The target is a PLP-dependent enzyme of the glutamate/tyrosine decarboxylase-like family, from Sphingomonadales. Its binding site is a largely helical surface, with aromatic and small nonpolar side chains beside a short loop.

Target sequence: MFAHAGRVSSYPGLPQPPGIRQMQRELQQWALDLLEAPTGTTARLTSGGTESVILALRACLQSMEPADGVPEIVAAWSAHPCIDKAAALLGARLIRVPVGPDHRADLAAMAAAITPQTRMLYISFPSYAYGLEDDVVAFGALARERGLWLHVDACMSGFLAPFQRMNGEAIPPCGLNVPGVSSMSADFHKHGYAAKGASVLLLADESAQAIDFVYSDHPLPTMATETLAGTAPGAPFASAWAVMRYLGVDGYRRLAHDLSAARRAFVDAINAVPGFAVLGDPLFSLVVVTSPCHDMKIVHQRMAGRGWFTLAVTEPPGLHLNIGAGDVALAGRFAADLKAAGETV

The starting design is an 89-residue minibinder: MSEEDKELSKRFVKIALKQMGIEGPIELTPLTVAQALGRALAAHYALVEAEDKNFDEEDLRILASINFDALTNDDIVEIVDDVYEELTS

Co-folded model of the target and the binder:
């Protein structure tokens, strides 16, 4: 024996040590309970949102009637590129549909893009690009009407929205408790405040359960795995488990409250600066700053020179902010610097 | 969990913070300390395949001796807060 009981094995296909399996079971149950998942929903722990989306598309294609030709995914243009990767790896064609004038997934346009080869509708709650949530209830109804798999990408909100709702914020429903939602992805390593490498995929269909990767036609013992990785590391999940036990419901509610206060302070301060506006009415951590009259490439450079390091959005041109729970005090300085960055020299 | 085991846990949390590259006050928060406790738990249960090699043999023996099966939520809060307070005082 080259492994000891209670230690991570370097041999693929060996079960996780009992202590880690218990932490994993607790994380799975916490996700199911927190997201109010219906009876029969399964939770699959993954290394991140990209793996979650790959596995969701595999579950979709494995459980639905095969397409005549190339299976298709219909997604908003705002969808995260992890769906492009999933489509490429699994031999599906991705149809990206322009967003509506509100920068959310366009229900009518996405419905018009459905073909006999369509298997999945892919929406975001919120989109990473815009920080604006797609209408999960309306897309759930469409998916039921057309017999399609609806995936909700909730990587940014899955461990934030439930606590915002507990705090009394009006957050639309987004999970498998919405009729027509077949799967949902959420990241422990975002607003679960875990280290990188911890995510969950929720699946409505019990036939897509964790042991569909079974390998027996080889000279080693039969192996079964739940993930793309041959040997899944335990540290990301132990880290997520420790954070969730440390914070508890009250800790997460406090962080969600503070994040929402910070977002509101930034939104109000930005909207008060002449010539600038926040894109839409964001509910979560992501805020896009736009302008109809300023060159946002120049604004971005000037803000960087003042110590503000942001991503940029190219369409519409803007600054991409990820607001943290501790950021409320920064809103006033950000707005003052934004005003200065918009001024002609 | 015993007081001895809590003290040993704090030792390994501090080792895990160093392994994570959390060296200064910018990245040091109660949440990153909690993540480091999780890393120590994974090493105890032999879950960090490549990173077990960053502990010396005596440290691994001591880490394996900690009764983490007795770890409670109150123990987690105490361990995390005490390490954070020690490192930021």
């Amino acid at each position: 024996m080259f492994a000891h009981a209670g230690r991570v094995s370097s041999y693929p296909g060996l079960p996780q040590p009992p202590g880690i399996r218990q932490m994993q079971r607790e994380l799975q149950q916490w996700a199911l309970d927190l997201l109010e998942a219906p009876t029969g929903t399964t939770a699959r722990l993954t290394s991140g949102g990209t793996e979650s989306v790959i596995l969701a598309l595999r579950a979709c294609l494995q459980s639905m009637e095969p397409a005549d030709g190339v299976p298709e995914i219909v997604a908003a243009w705002s969808a995260h590129p992890c769906i492009d990767k999933a489509a490429a790896l699994l031999g599906a064609r991705l149809i990206r549909v322009p967003v509506g004038p509100d920068h959310r997934a366009d229900l009518a346009a996405m419905a018009a893009a459905i073909t006999p080869q369509t298997r999945m509708l892919y929406i975001s709650f919120p989109s990473y690009a815009y920080g604006l949530e797609d209408d999960v209830v309306a897309f759930g109804a469409l998916a039921r009407e057309r017999g399609l798999w609806l995936h909700v990408d909730a990587c940014m909100s899955g461990f934030l929205a439930p606590f915002q709702r507990m705090n009394g914020e009006a957050i639309p429903p987004c999970g498998l408790n919405v009729p027509g939602v077949s799967s949902m992805s959420a990241d422990f390593h975002k607003h679960g405040y875990a280290a990188k490498g911890a995510s969950v995929l929720l699946l409505a269909d019990e036939s897509a359960q964790a042991i569909d990767f079974v390998y027996s036609d080889h000279p080693l013992p039969t192996m079964a795995t739940e993930t793309l990785a041959g040997t899944a590391p335990g540290a990301p999940f132990a880290s997520a488990w420790a954070v969730m036990r440390y914070l508890g419901v009250d800790g997460y509610r406090r962080l969600a409250h503070d994040l929402s206060a910070a977002r509101r302070a930034f939104v109000d301060a930005i909207n008060a600066v002449p010539g600038f506006a926040v894109l839409g009415d964001p509910l979560f951590s992501l805020v896009v700053v736009t302008s109809p009259c300023h060159d946002m490439k120049i604004v971005h450079q000037r803000m960087a020179g003042r110590g503000w390091f942001t991503l940029a959005v190219t369409e519409p041109p803007g600054l991409h902010l990820n607001i943290g729970a501790g950021d409320v005090a920064l809103a006033g300085r950000f707005a003052a610097d934004l005003k200065a960055a918009g001024e002609t020299v | 969990m015993s007081e001895e085991d809590k003290e040993l846990s704090k030792r390994f949390v501090k080792i895990a913070l160093k392994q994570m590259g959390i060296e200064g006050p910018i990245e040091l928060t109660p949440l990153t300390v909690a993540q480091a406790l999780g890393r120590a738990l994974a090493a105890h249960y032999a879950l960090v395949e490549a990173e077990d090699k960053n502990f010396d043999e005596e440290d691994l023996r001591i880490l394996a001796s900690i009764n983490f099966d007795a770890l409670t939520n109150d123990d987690i809060v105490e361990i995390v807060d005490d390490v954070y307070e020690e490192l930021t005082s």

Binder helix 2 lies across the site, from target Y246 to M23, with its Q35 hydrogen-bonded to the backbone of target Y193. Binder helix 4 covers target W241, R245 and Y246. Nothing here is measured: all structures and effects on binding are computed predictions. Mutations always refer to the binder.

Trial 1 makes A34R and E49A in helix 2, and predicted affinity decreases sharply. Binder A34 originally sits against target V243 and Y246, while E49 has no consistent contact. The variant cannot be placed reliably, perhaps because a long, charged arginine does not fit the alanine's nonpolar niche.

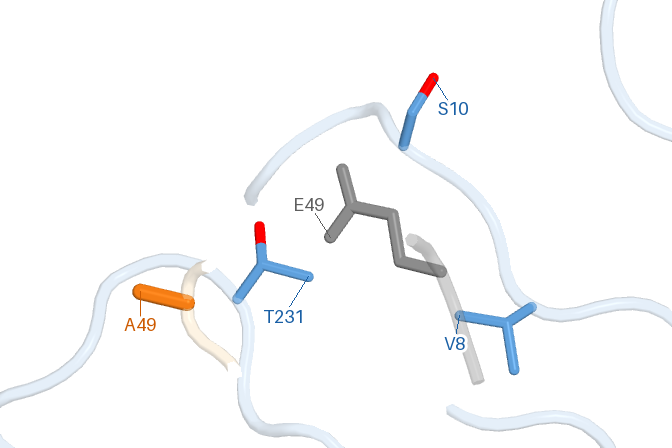
E49A overlaid on the earlier pose near target V8, S10 and T231, with the old side chain gray, the new one orange and target residues blue. These views use one predicted model apiece and draw its polar contacts as dashes; a bond that most other predictions lack is treated as absent in the text.

Trial 2 combines L31E in helix 2 with D59N in helix 3 and is predicted to improve binding. The pose shifts. Glutamate keeps the leucine's contacts with target Y193 and L247, plausibly through its nonpolar stem, but leaves Y246. Binder position 59, previously unengaged, now meets target M1. Either mutation could be responsible, and both carry forward in the best design so far.

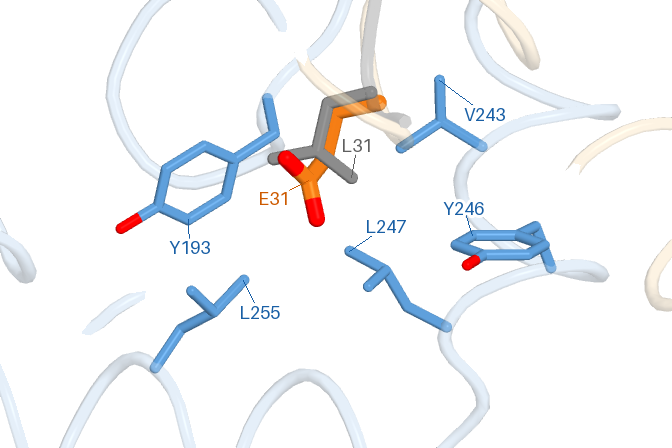
L31E among target Y193, V243, Y246, L247 and L255.

In trial 3, A16R in helix 1 and L71F in a loop are predicted to be strongly deleterious. Binder A16 loses its contact with target F2, and position 71 loses target W241. Both replacements are larger, yet neither engages the target, suggesting that the extra bulk is hard to accommodate.

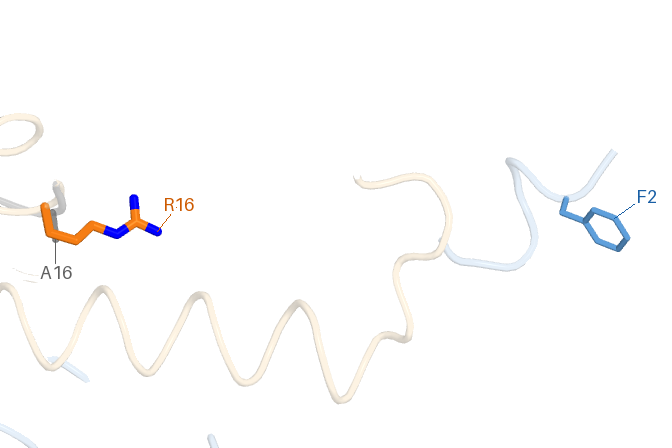
A16R beside target F2.

Trial 4 introduces A43P and A46Y into helix 2, and the variant underperforms badly in silico. In a shifted pose, binder Y46 meets target I20 and hydrogen-bonds to the backbone of G234, where alanine only grazed target A5 and P17. Binder Q35 also gains target V243. Position 43, however, loses target F2, and a proline may distort the helix enough to outweigh these gains.

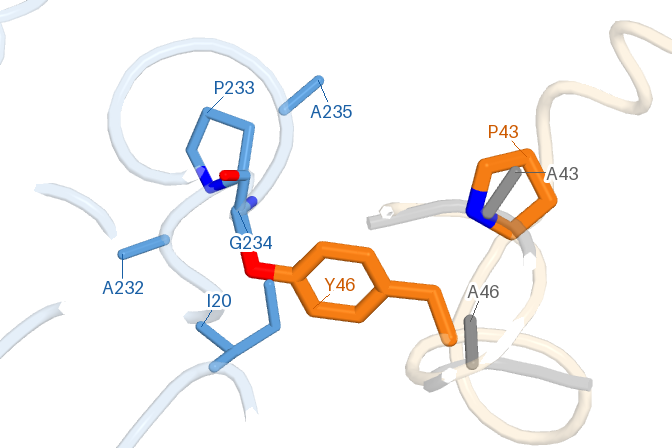
A46Y and A43P near target I20 and G234, with the old binder overlaid on the new pose.

A43L and N73F, in trial 5, are predicted to impair binding severely. No dependable pose emerges. Leucine may crowd target F2, which binder A43 touches, while phenylalanine cannot make the hydrogen bond from N73 in helix 4 to target R245.

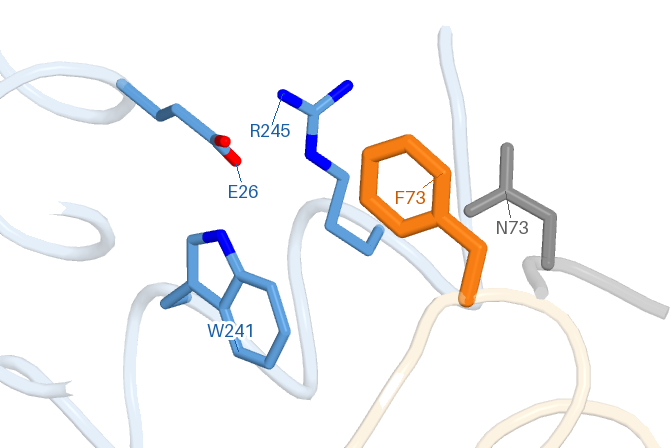
N73F near target E26, W241 and R245.

Trial 6 makes P30E and E31Q in helix 2, and predicted affinity decreases. Binder position 30 still touches target Y246, and position 31 still touches target Y193 and L247, so the contacts do not explain the decline. Proline's rigidity or the placement of negative charge may matter.

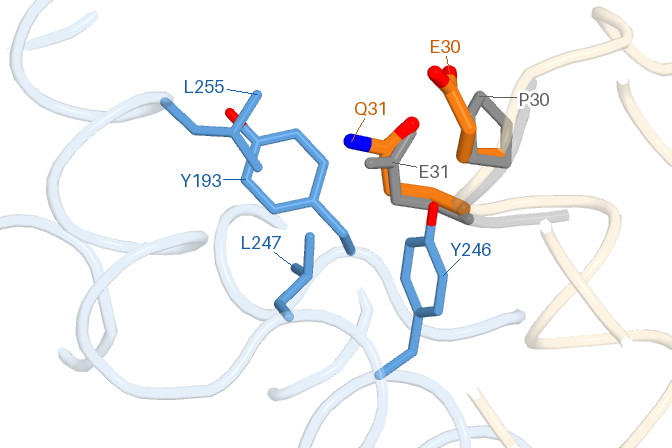
E31Q and P30E near target Y193, Y246, L247 and L255.

With I15V in helix 1 and Q35L in helix 2, trial 7 underperforms in silico. The shorter valine loses target M1 and F2. Leucine keeps the glutamine's contacts with target A194, A195 and S239 and adds V243, but its side chain cannot hydrogen-bond to the Y193 backbone. Binder E31 loses target Y193 too. Extra nonpolar contact apparently fails to offset these losses.

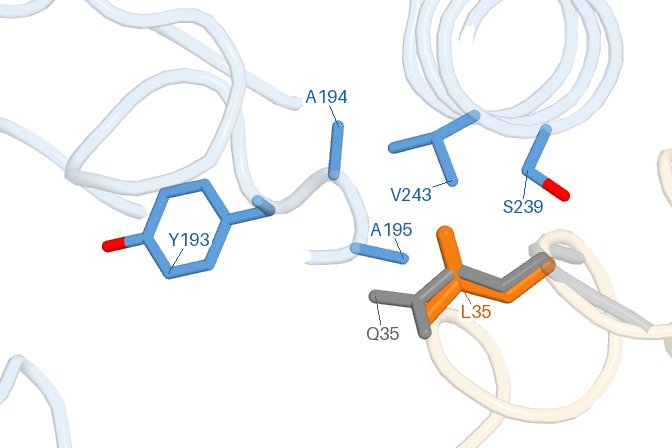
Q35L among target Y193, A194, A195, S239 and V243.

Trial 8 pairs F12I in helix 1 with L71V, and the pair is predicted to be highly deleterious. Binder position 12 loses target M1 and F2, position 71 now only brushes target W241, and binder E49 loses target P18. Both replacements remain hydrophobic but are smaller, so they probably lack the necessary reach.

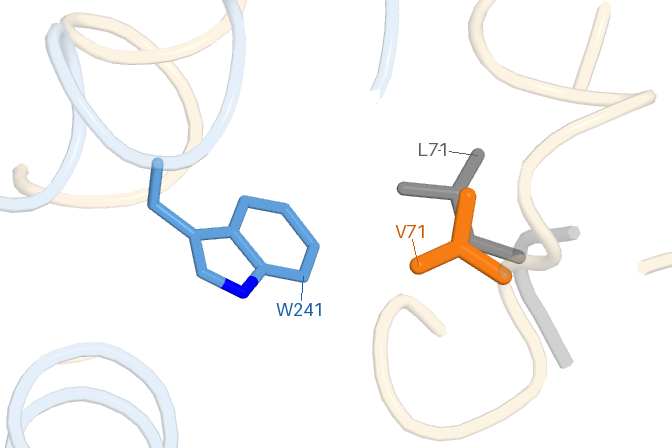
L71V beside target W241.

A43F and V77Y, in trial 9, are predicted to impair binding. Binder position 43 trades target F2 for A5. In helix 4, tyrosine touches target Y246 as valine did, while nearby binder N73 loses its packing against target R245. The larger rings seem to rearrange the interface rather than extend it.

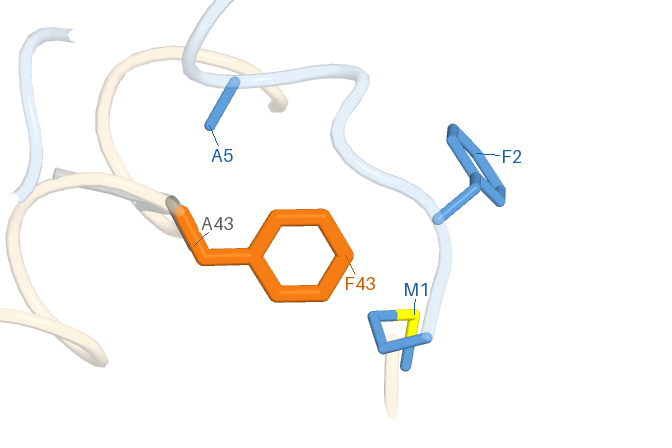
A43F near target M1, F2 and A5.

Trial 10 makes E31D and E49Q, and predicted affinity decreases steeply. Aspartate keeps the charge but is one carbon shorter, and only skims target Y193, V243 and L247. Binder position 49, which has touched target P17 and P18 since trial 2, retains only P17. Side-chain length at position 31 may therefore matter, although its effect is not isolated.

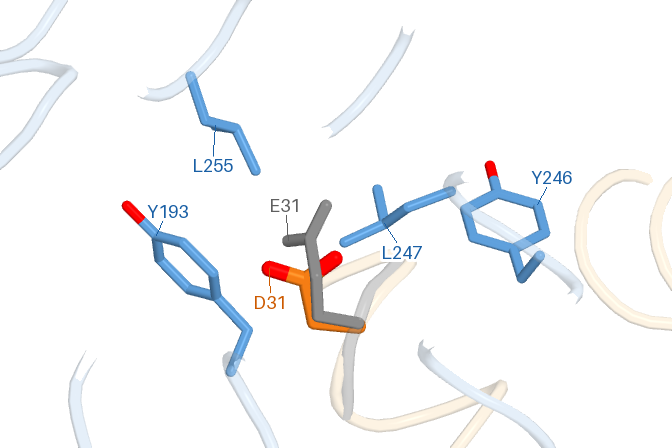
E31D near target Y193, Y246, L247 and L255.

In trial 11, Q35M and G38E in helix 2 are predicted to impair binding greatly. The binder has no reliable placement. Methionine lacks the amide that bonds to the backbone of target Y193. Binder G38 lies just over target A238, S239 and A242, where there may be little room for a side chain.

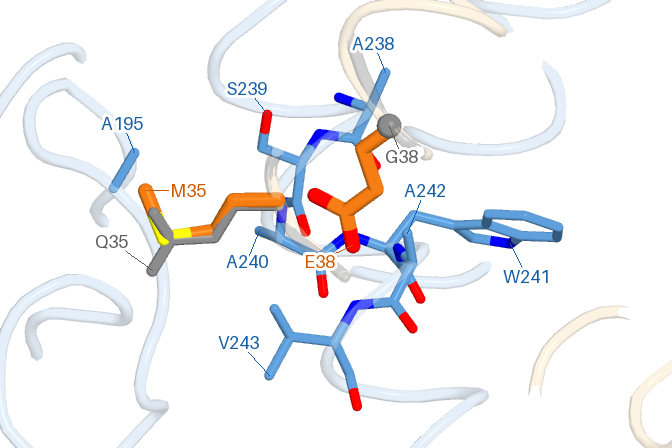
Q35M and G38E overlaid on the earlier pose near target A195, A238, S239 and A242.

Trial 12 changes helix 3 with L60S and L63M, which together are predicted to be neutral. Binder position 60 has no lasting contact before or after, and position 63 loses target F2. That contact appears dispensable, but neither mutation is kept.

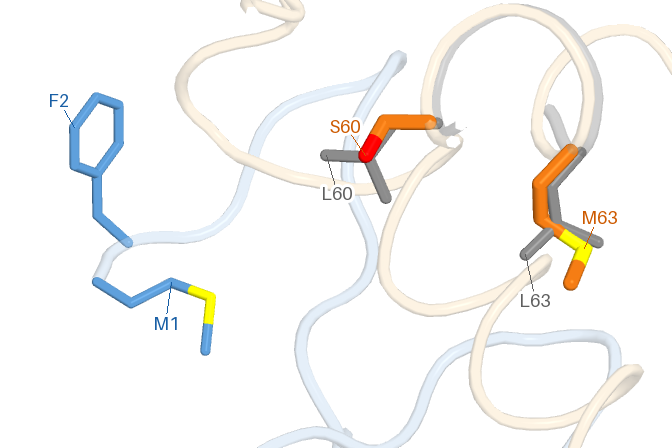
L63M and L60S near target M1 and F2.

Trial 13 combines Q19E in helix 1 with E49D and outperforms the best design so far in silico. Where glutamine only grazed target M1 and F2, binder E19 hydrogen-bonds to the M1 backbone and rests against F2. The shorter binder D49 preserves contact with target P17 and P18. A carboxylate is a good acceptor for a backbone NH, which may explain the gain, though the mutations are not tested separately. Both carry forward.

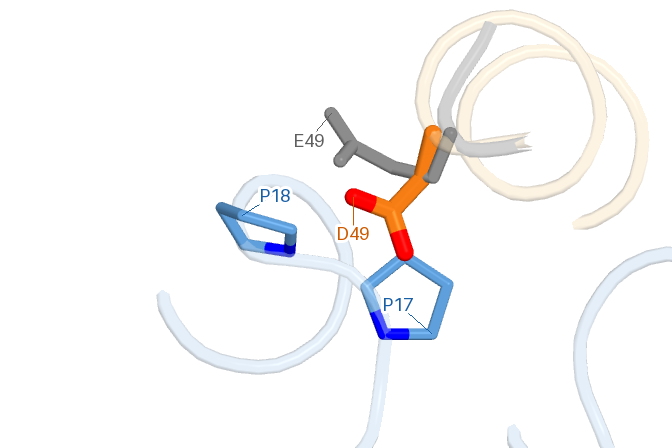
E49D beside target P17 and P18.

Trial 14 makes Q35M and G38F, and predicted affinity decreases sharply. Again no credible pose is found. Neither a charged nor an aromatic residue has succeeded in place of binder G38, consistent with crowding near target S239. Both variants also carry Q35M, however, so losing the glutamine could account for both results.

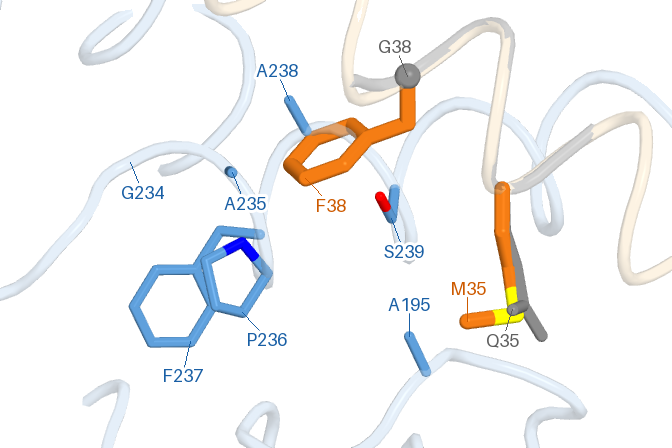
Q35M and G38F overlaid on the earlier pose near target A195, A235, A238 and S239.

L60D and N73D, in trial 15, are predicted to be neutral overall. Binder D73 forms a salt bridge with target R245 in place of the asparagine's hydrogen bond. Meanwhile binder position 60 gives up its recently acquired contacts with target M1 and H4, and E19 loses its bond to M1. Binder L47 and L63 also lose target A5 and F2, respectively. Gains and losses may cancel, and neither mutation is kept.

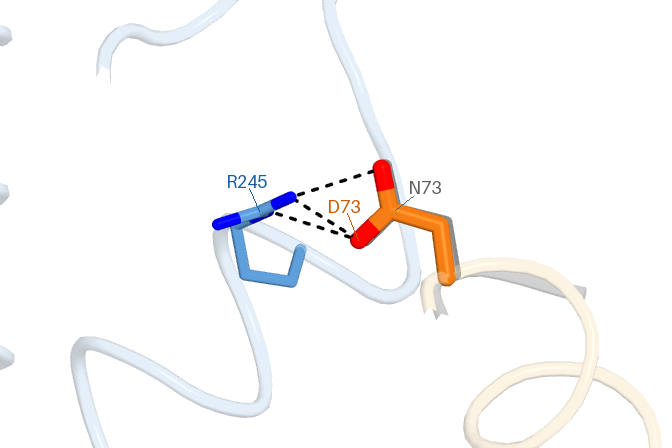
N73D beside target R245.

The best design overall comes from trial 13 and carries Q19E, L31E, E49D and D59N. It far outperforms the starting design in silico, and its interface is modelled with confidence.

Final sequence: MSEEDKELSKRFVKIALKEMGIEGPIELTPETVAQALGRALAAHYALVDAEDKNFDEENLRILASINFDALTNDDIVEIVDDVYEELTS

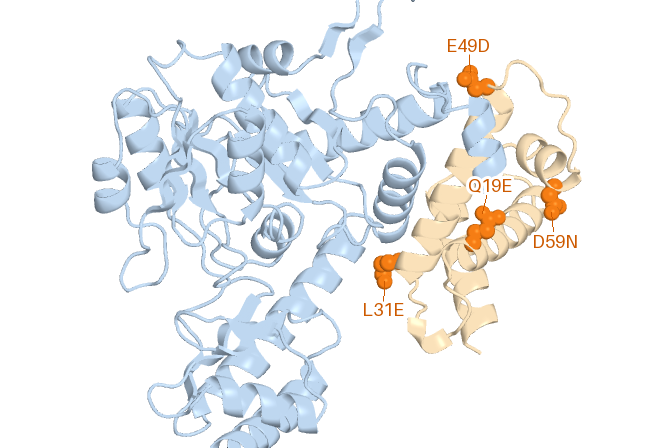
The final complex, with the target pale blue, the binder pale orange and side chains that differ from the start as orange spheres.

Because every mutation is tested with a partner, preferences at single positions remain inferences. The predictions favor a binder anchored by helix 2, with glutamate at 31 reaching target Y193 and L247, glutamine at 35 bonding to the Y193 backbone, and small residues at 34, 38 and 43. Binder L41 and Y45 cover target M23, and D49 meets target P17 and P18.

At one end of the site, the favored arrangement has leucine at binder 71 against target W241, a polar or acidic residue at 73 facing target R245, and binder P30, I76, V77, V80 and D81 around target Y246. At the other, binder F12, I15, A16, E19 and N59 gather around target M1 and F2, a chain end that could differ in the complete protein. The predictions argue against bulk at the small positions, proline in the middle of helix 2, shorter side chains at 12, 15, 31 and 71, and purely nonpolar replacements for Q35 or N73.